Student: How does an antibody grip a surface where oily side chains lie among acidic ones that are costly to pull out of water? The target is a DUF6894 domain-containing protein from Bradyrhizobium.

Target sequence: MPLYHFDIHHDGGVVIDDDGIDVVDVGAAETLALETLGQAILDDARNRRTGLTKIEVRDDEGRVVASACATVSLERLLLSED

Starting antibody Fv: VH: QVQLQESGPGLVKPSETLSLTCTVSGFFYLLNHRHWVRQAPGKGLEWLGVIDPTGTTEYNTPFTSRLTISVDTSKNQFSLKLSSVTAADTAVYYCARPGTRSASHWGQGTLVTVSS VL: EIVLTQSPDFQSVTPKEKVTITCRASQSEDSSLHWYQQKPDQSPKLLIKHASERESGIPSRFSGSGSGTDFTLTINSLEAEDAATYYCQQSEGYPVTFGQGTKLEIK

Modelled complex:
Amino acid sequence: MPLYHFDIHHDGGVVIDDDGIDVVDVGAAETLALETLGQAILDDARNRRTGLTKIEVRDDEGRVVASACATVSLERLLLSED
Amino acid sequence: QVQLQESGPGLVKPSETLSLTCTVSGFFYLLNHRHWVRQAPGKGLEWLGVIDPTGTTEYNTPFTSRLTISVDTSKNQFSLKLSSVTAADTAVYYCARPGTRSASHWGQGTLVTVSS
Amino acid sequence: EIVLTQSPDFQSVTPKEKVTITCRASQSEDSSLHWYQQKPDQSPKLLIKHASERESGIPSRFSGSGSGTDFTLTINSLEAEDAATYYCQQSEGYPVTFGQGTKLEIK
Repeated sequence: MPLYHFDIHHDGGVVIDDDGIDVVDVGAAETLALETLGQAILDDARNRRTGLTKIEVRDDEGRVVASACATVSLERLLLSED
Repeated sequence: QVQLQESGPGLVKPSETLSLTCTVSGFFYLLNHRHWVRQAPGKGLEWLGVIDPTGTTEYNTPFTSRLTISVDTSKNQFSLKLSSVTAADTAVYYCARPGTRSASHWGQGTLVTVSS
Repeated sequence: EIVLTQSPDFQSVTPKEKVTITCRASQSEDSSLHWYQQKPDQSPKLLIKHASERESGIPSRFSGSGSGTDFTLTINSLEAEDAATYYCQQSEGYPVTFGQGTKLEIK
């Protein structure tokens, strides 16, 4: 099975995936990237971290073949401003 | 940063199931592989098995019939179940990512004693 | 399964001396051999990865070498804080295996 690497980018830095994961094809890698993004966003929310989070998928030759991203924002609204 | 914390009962009766949970803080889940390692008192390190982000597991040969490793992504946790325990299973249990290609991460370890 | 055999099992050493620990693999390995330090009541700590790459934050007195079946961890000027048990570990394939350990004590 092809090997893909999933690097995680956010405002505080990058987590490089040195080990990689064997999946059946690039479509499976894209699905895993989206699932990983969801987990990262959940972790962001639990730690009150806002901003852009991006999962970059690299093939075994180091080429970026897919990217999944999302932004978390939090806005406080004051109800008594009138 | 990444922190791993084992939790579960410290005492288990023979023939019952040892059950432990590893709670991960930080992005450890996003580092792909989750291992369990144990160390009997005064003895060396023994690798038990691994689960990757796809749910694929590998177990050390002596444990293939008794060991289950699973993951709960919603709680950022992964678990160990070891059935039919004996006194030989008394050990400190670590959840970990031991050295492969990237940095290693280890929990503090939890002692599980198998005793009637 | 790749069996790792460490030598010696135990060594009592004087500070500032050079210490050498060996690890022999039952099968030839690439560079998928790693070294850990474990102090009493603590988790293992990675020192050297891929036979010779020092982990971030590890003092330069620690070094690793070797290839194939014979690997060496060297502590060039032993300090008192280096009293610990040392393990080699391979990740060439599953199951992941560890050496039996080498305990270093300070005289």

Tutor: It has to balance burial against hydrogen bonding. Every structure and outcome here is a computational prediction, not an assay result. Antibody residues carry HC or LC, for heavy or light chain, and are numbered sequentially along each; unprefixed residues are the target's.

Student: What does the swap HC F28Y do?

Tutor: The starting design has no reliable pose, so its contacts are unknown. The swap is predicted to be neutral, and the pose stays uncertain. The start remains the working design.

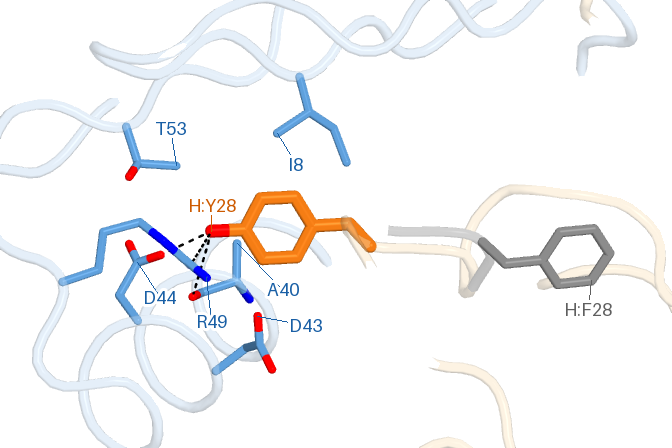
HC F28Y near target I8, A40 and D43, with the old binder laid onto the new pose, the old side chain gray, the new orange and target residues blue. In every panel, a dashed line is a polar contact in that particular model; some don't hold up in repeat predictions, and the text doesn't count them.

Student: And HC Y29N with HC N32K, in the same loop, CDR-H1?

Tutor: That design scores below the start and is dropped. Neither can be placed confidently on the target, so contacts offer no explanation.

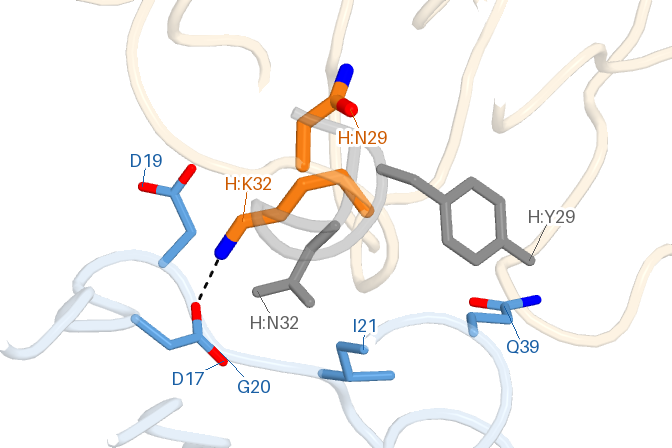
HC Y29N and HC N32K, with target D19, I21 and Q39.

Student: What about HC Y29V with HC N32M?

Tutor: This pair scores above the start and becomes the working design. A pose now emerges, although HC V29 only grazes Q39 and HC M32 makes no lasting contact. One or both may help by shaping the loop.

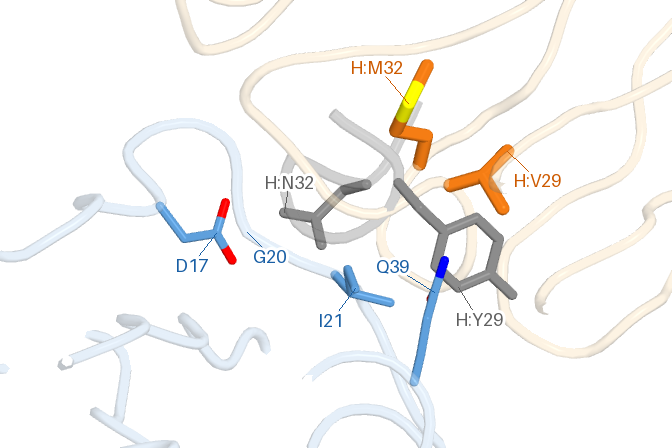
HC Y29V and HC N32M, with target D17, I21 and Q39.

Student: Next come HC F28Y, HC V29F and LC S32N together.

Tutor: HC F28 rests against I8, Q39, A40 and D43, HC V29 skims Q39, and LC S32 is off the interface. The trio is predicted to be deleterious and is discarded. The tyrosine hydrogen-bonds to H10, but the other two gain nothing, while HC F27 loses V15 and D17 and HC L30 loses L32. The loop may shift, though no single swap can be blamed.

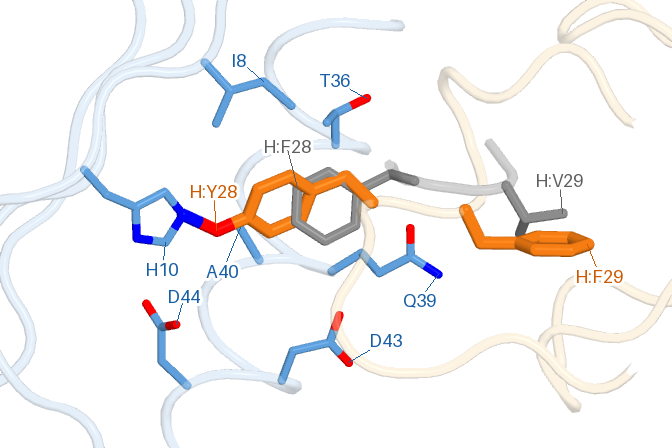
HC F28Y and HC V29F, with target I8, H10 and Q39.

Student: How do HC H33Y and HC T100K fare?

Tutor: HC H33 has no stable contact, and HC T100, in CDR-H3, just brushes D19. Together the swaps are expected to enhance affinity, and both are kept. HC Y33 lies against I21 and hydrogen-bonds to the D22 backbone, while HC K100 just reaches D22. HC R101 loses a backbone bond to D19. The longer aromatic residue and a positive charge near an acid could each contribute.

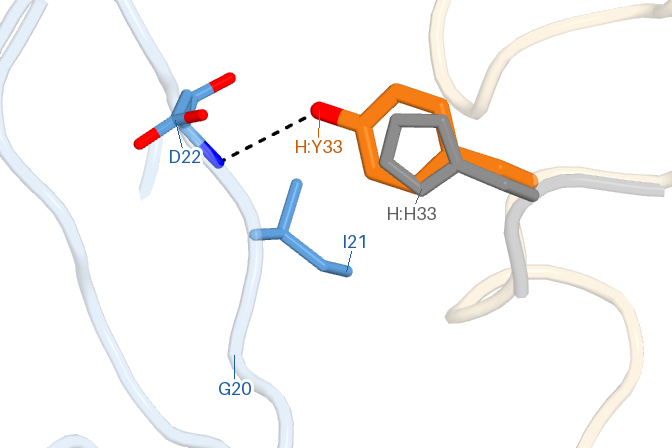
HC H33Y, with target G20, I21 and D22.

Student: What does HC F28Y do alone in this background?

Tutor: The phenylalanine still meets I8, Q39, A40 and D43. Here the swap is predicted to be beneficial, and it joins the working design. The tyrosine covers I8, T36, Q39 and A40, and its hydroxyl probably suits these partly polar surroundings. The same swap is neutral at the start, so its value seems to depend on a settled loop.

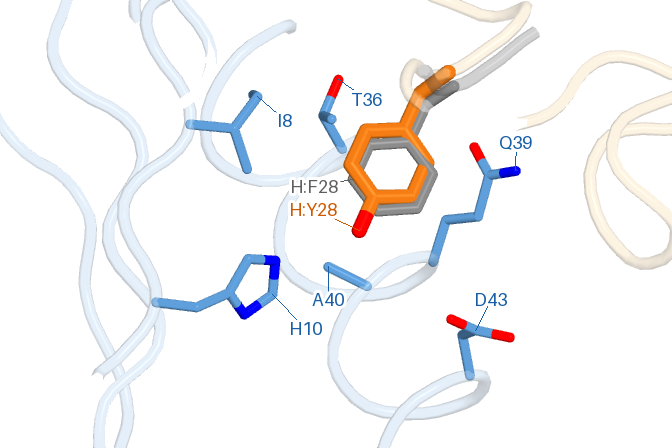
HC F28Y, with target I8, T36, Q39 and A40.

Student: And HC P98L, HC R101H and LC R54L?

Tutor: Of the old residues, only HC R101 reaches the target, lightly touching L3 and D19. The result scores above the working design and replaces it. HC H101 settles against both residues, and the backbones of HC K100, HC H101 and HC A103 hydrogen-bond to D19. CDR-H3 seems to cradle the aspartate, whose charge would suit backbone NH groups. Neither leucine makes steady contact, but indirect help is possible.

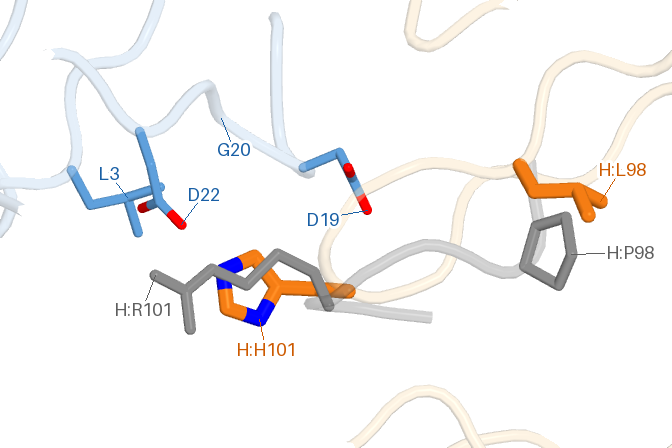
HC R101H and HC P98L, with target L3, D19 and D22.

Student: HC V29 hardly meets Q39. What happens with HC V29L?

Tutor: It is expected to reduce affinity, so valine stays. HC L29 makes a backbone hydrogen bond to Q39, but the framework residue HC T73 loses its own. Perhaps the longer side chain disturbs how the loop sits beside the framework.

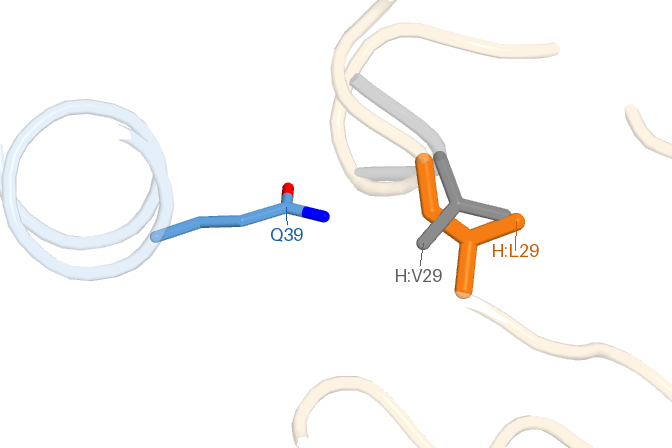
HC V29L, with target Q39.

Student: What about HC Y28M with HC V29F?

Tutor: In the working design, HC Y28 contacts I8, T36, Q39, A40 and D43 and hydrogen-bonds to H10, while HC V29 grazes Q39. The new design scores far below it and is rejected. Methionine retains only I8, phenylalanine adds nothing, and HC S74 loses its backbone bond to R46. Losing the broad ring is a likely cost, though bulk at HC position 29 may share the blame.

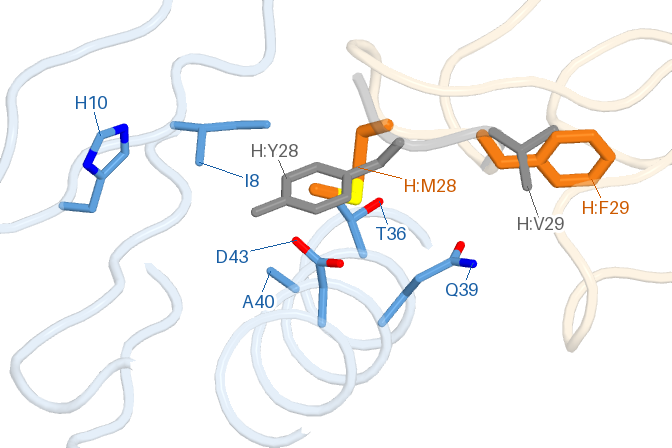
HC Y28M and HC V29F, with target I8, H10, T36 and Q39.

Student: How about HC V29E with HC L30S?

Tutor: Beside the lightly touching valine, HC L30 leans on E35 and makes a backbone hydrogen bond to Q39. The pair is predicted to be deleterious and is set aside. Serine hydrogen-bonds to T36 and Q39, and glutamate only skims Q39. Meanwhile HC Y28 loses its bond to H10, and HC L31 leaves I8. The new polar contacts apparently fail to repay those losses.

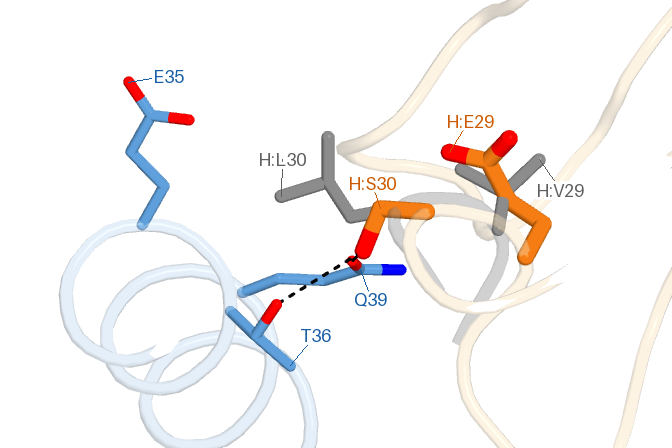
HC L30S and HC V29E, with target E35, T36 and Q39.

Student: And HC L31H?

Tutor: HC L31 nestles among F6, I8, I21, L32 and T36. The swap is expected to reduce affinity sharply, so leucine stays. Histidine hydrogen-bonds to T36 but gives up I8 and L32, and HC Y28 loses its hold on H10 and T36. A flat, polar ring probably fits this oily pocket poorly.

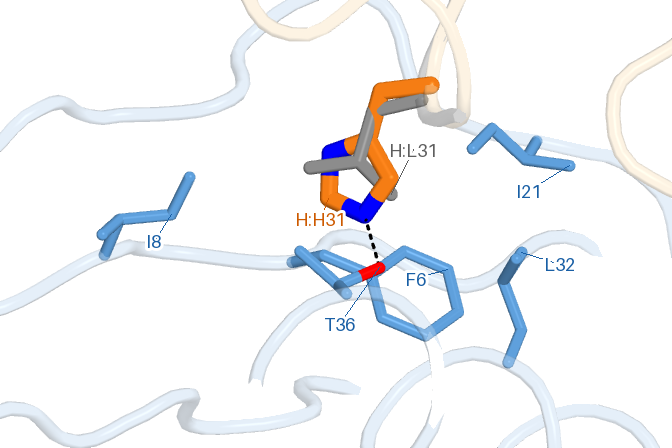
HC L31H, with target F6, I8, I21, L32 and T36.

Student: HC Y33 touches I21 and bonds to the D22 backbone. What does HC Y33T do?

Tutor: That design scores below the working design and is dropped. Threonine makes no lasting contact, presumably because it is too short, despite having a hydroxyl. This single swap supports a role for the tyrosine itself.

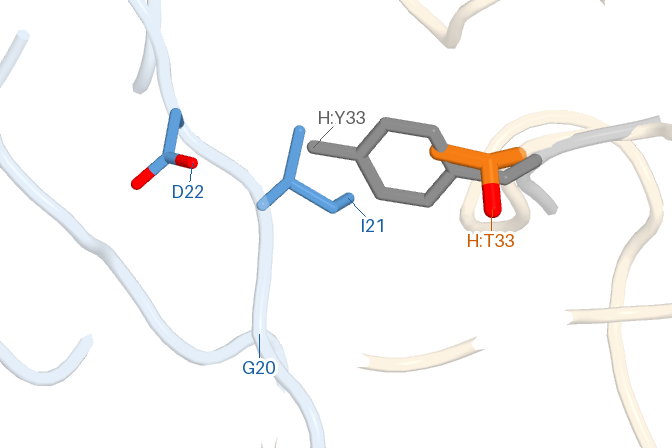
HC Y33T, with target G20, I21 and D22.

Student: Next are HC P53Q and HC T54Y in CDR-H2, with HC G99H in CDR-H3.

Tutor: HC P53 sits against I21, HC T54 brushes D22 and V23, and HC G99 grazes D19. The set is predicted to be neutral, so the working design stands. Glutamine keeps I21 and bonds to the D22 backbone, tyrosine reaches M1 and the V24 backbone, and histidine meets D19, which also gains a salt bridge from HC R97. But HC L31 loses I8 and I21, and HC Y28 its H10 bond, which may cancel the gains.

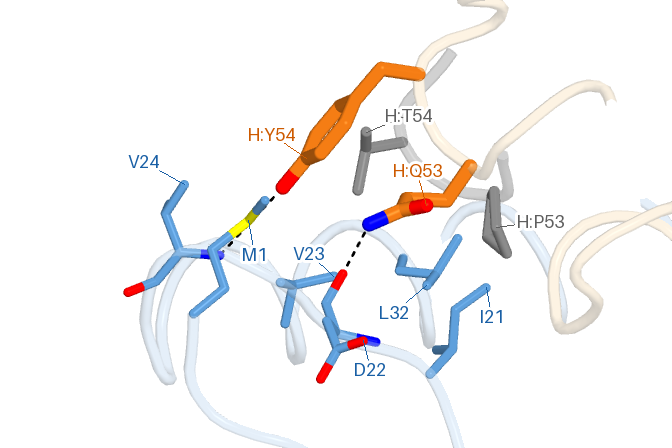
HC P53Q and HC T54Y, with target M1, I21, D22 and V24.

Student: What about HC Y33L with HC T54R?

Tutor: HC Y33 holds I21 and the D22 backbone, while HC T54 skims D22 and V23. These swaps are expected to reduce affinity and are not kept. Leucine scarcely reaches I21, and arginine only brushes M1. HC P53 gains L32, but HC L31 loses I21, and bonds from HC Y28 to H10 and HC K100 to D19 disappear. The missing tyrosine probably matters, although arginine may also hurt.

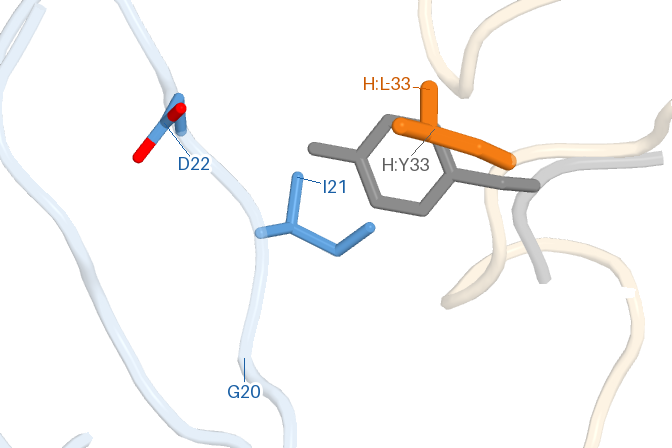
HC Y33L, with target G20, I21 and D22.

Student: And HC L31D, where leucine lies among F6, I8, I21, L32 and T36?

Tutor: It is predicted to be deleterious, so leucine again stays. Aspartate keeps F6 and T36, hydrogen-bonding to the latter, but loses the rest. HC R97 gains a salt bridge to D19, while HC K100 and HC H101 lose their backbone bonds to it and HC Y28 loses its H10 bond. Polarity again seems unwelcome here, though the contacts don't explain why histidine costs more.

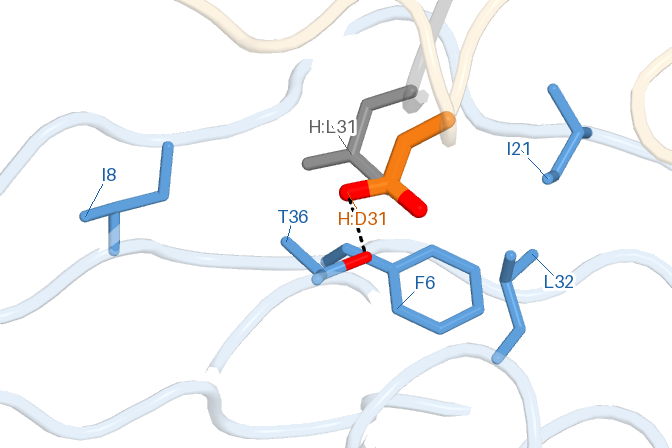
HC L31D, with target F6, I8, I21, L32 and T36.

Student: Which design comes out best overall?

Tutor: The one carrying HC F28Y, HC Y29V, HC N32M, HC H33Y, HC P98L, HC T100K, HC R101H and LC R54L. It scores far above the start, and its interface is confidently predicted.

Its sequence: VH: QVQLQESGPGLVKPSETLSLTCTVSGFYVLLMYRHWVRQAPGKGLEWLGVIDPTGTTEYNTPFTSRLTISVDTSKNQFSLKLSSVTAADTAVYYCARLGKHSASHWGQGTLVTVSS VL: EIVLTQSPDFQSVTPKEKVTITCRASQSEDSSLHWYQQKPDQSPKLLIKHASELESGIPSRFSGSGSGTDFTLTINSLEAEDAATYYCQQSEGYPVTFGQGTKLEIK

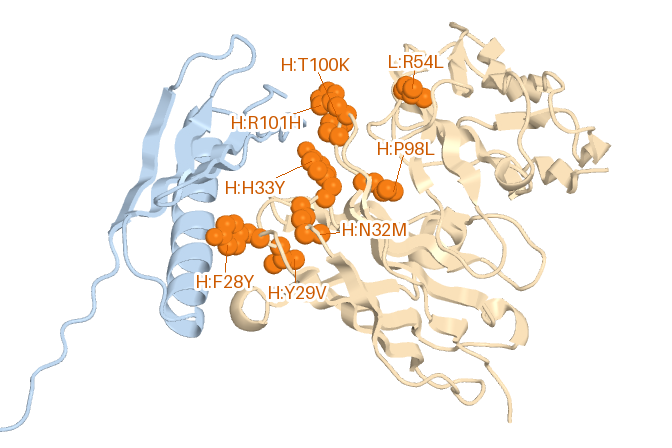
The whole final complex, with the target pale blue, the binder pale orange and side chains that differ from the start as orange spheres.

Student: So what does this target want from a binder?

Tutor: The predictions favor a heavy-chain interface led by CDR-H1. HC L31 supplies a nonpolar side chain for the pocket around F6, I8 and I21. Two aromatic rings with hydroxyls flank it: HC Y28 spans I8 and the helix and bonds to H10, and HC Y33 reaches I21 and the D22 backbone. Compact HC V29 and nonpolar HC L30 are the preferred neighbors among those tried.

Around that core, the models favor partners for the polar residues. The backbone from HC K100 to HC A103 surrounds D19, HC H101 covers L3, and HC K100 forms a salt bridge with D22. In the framework, HC T73 and HC N76 bond to Q39, and HC S74 to R46.

The predictions argue against polar residues at HC position 31, removing the rings at HC positions 28 and 33, enlarging HC V29, and adding peripheral hydrogen bonds at the expense of central packing.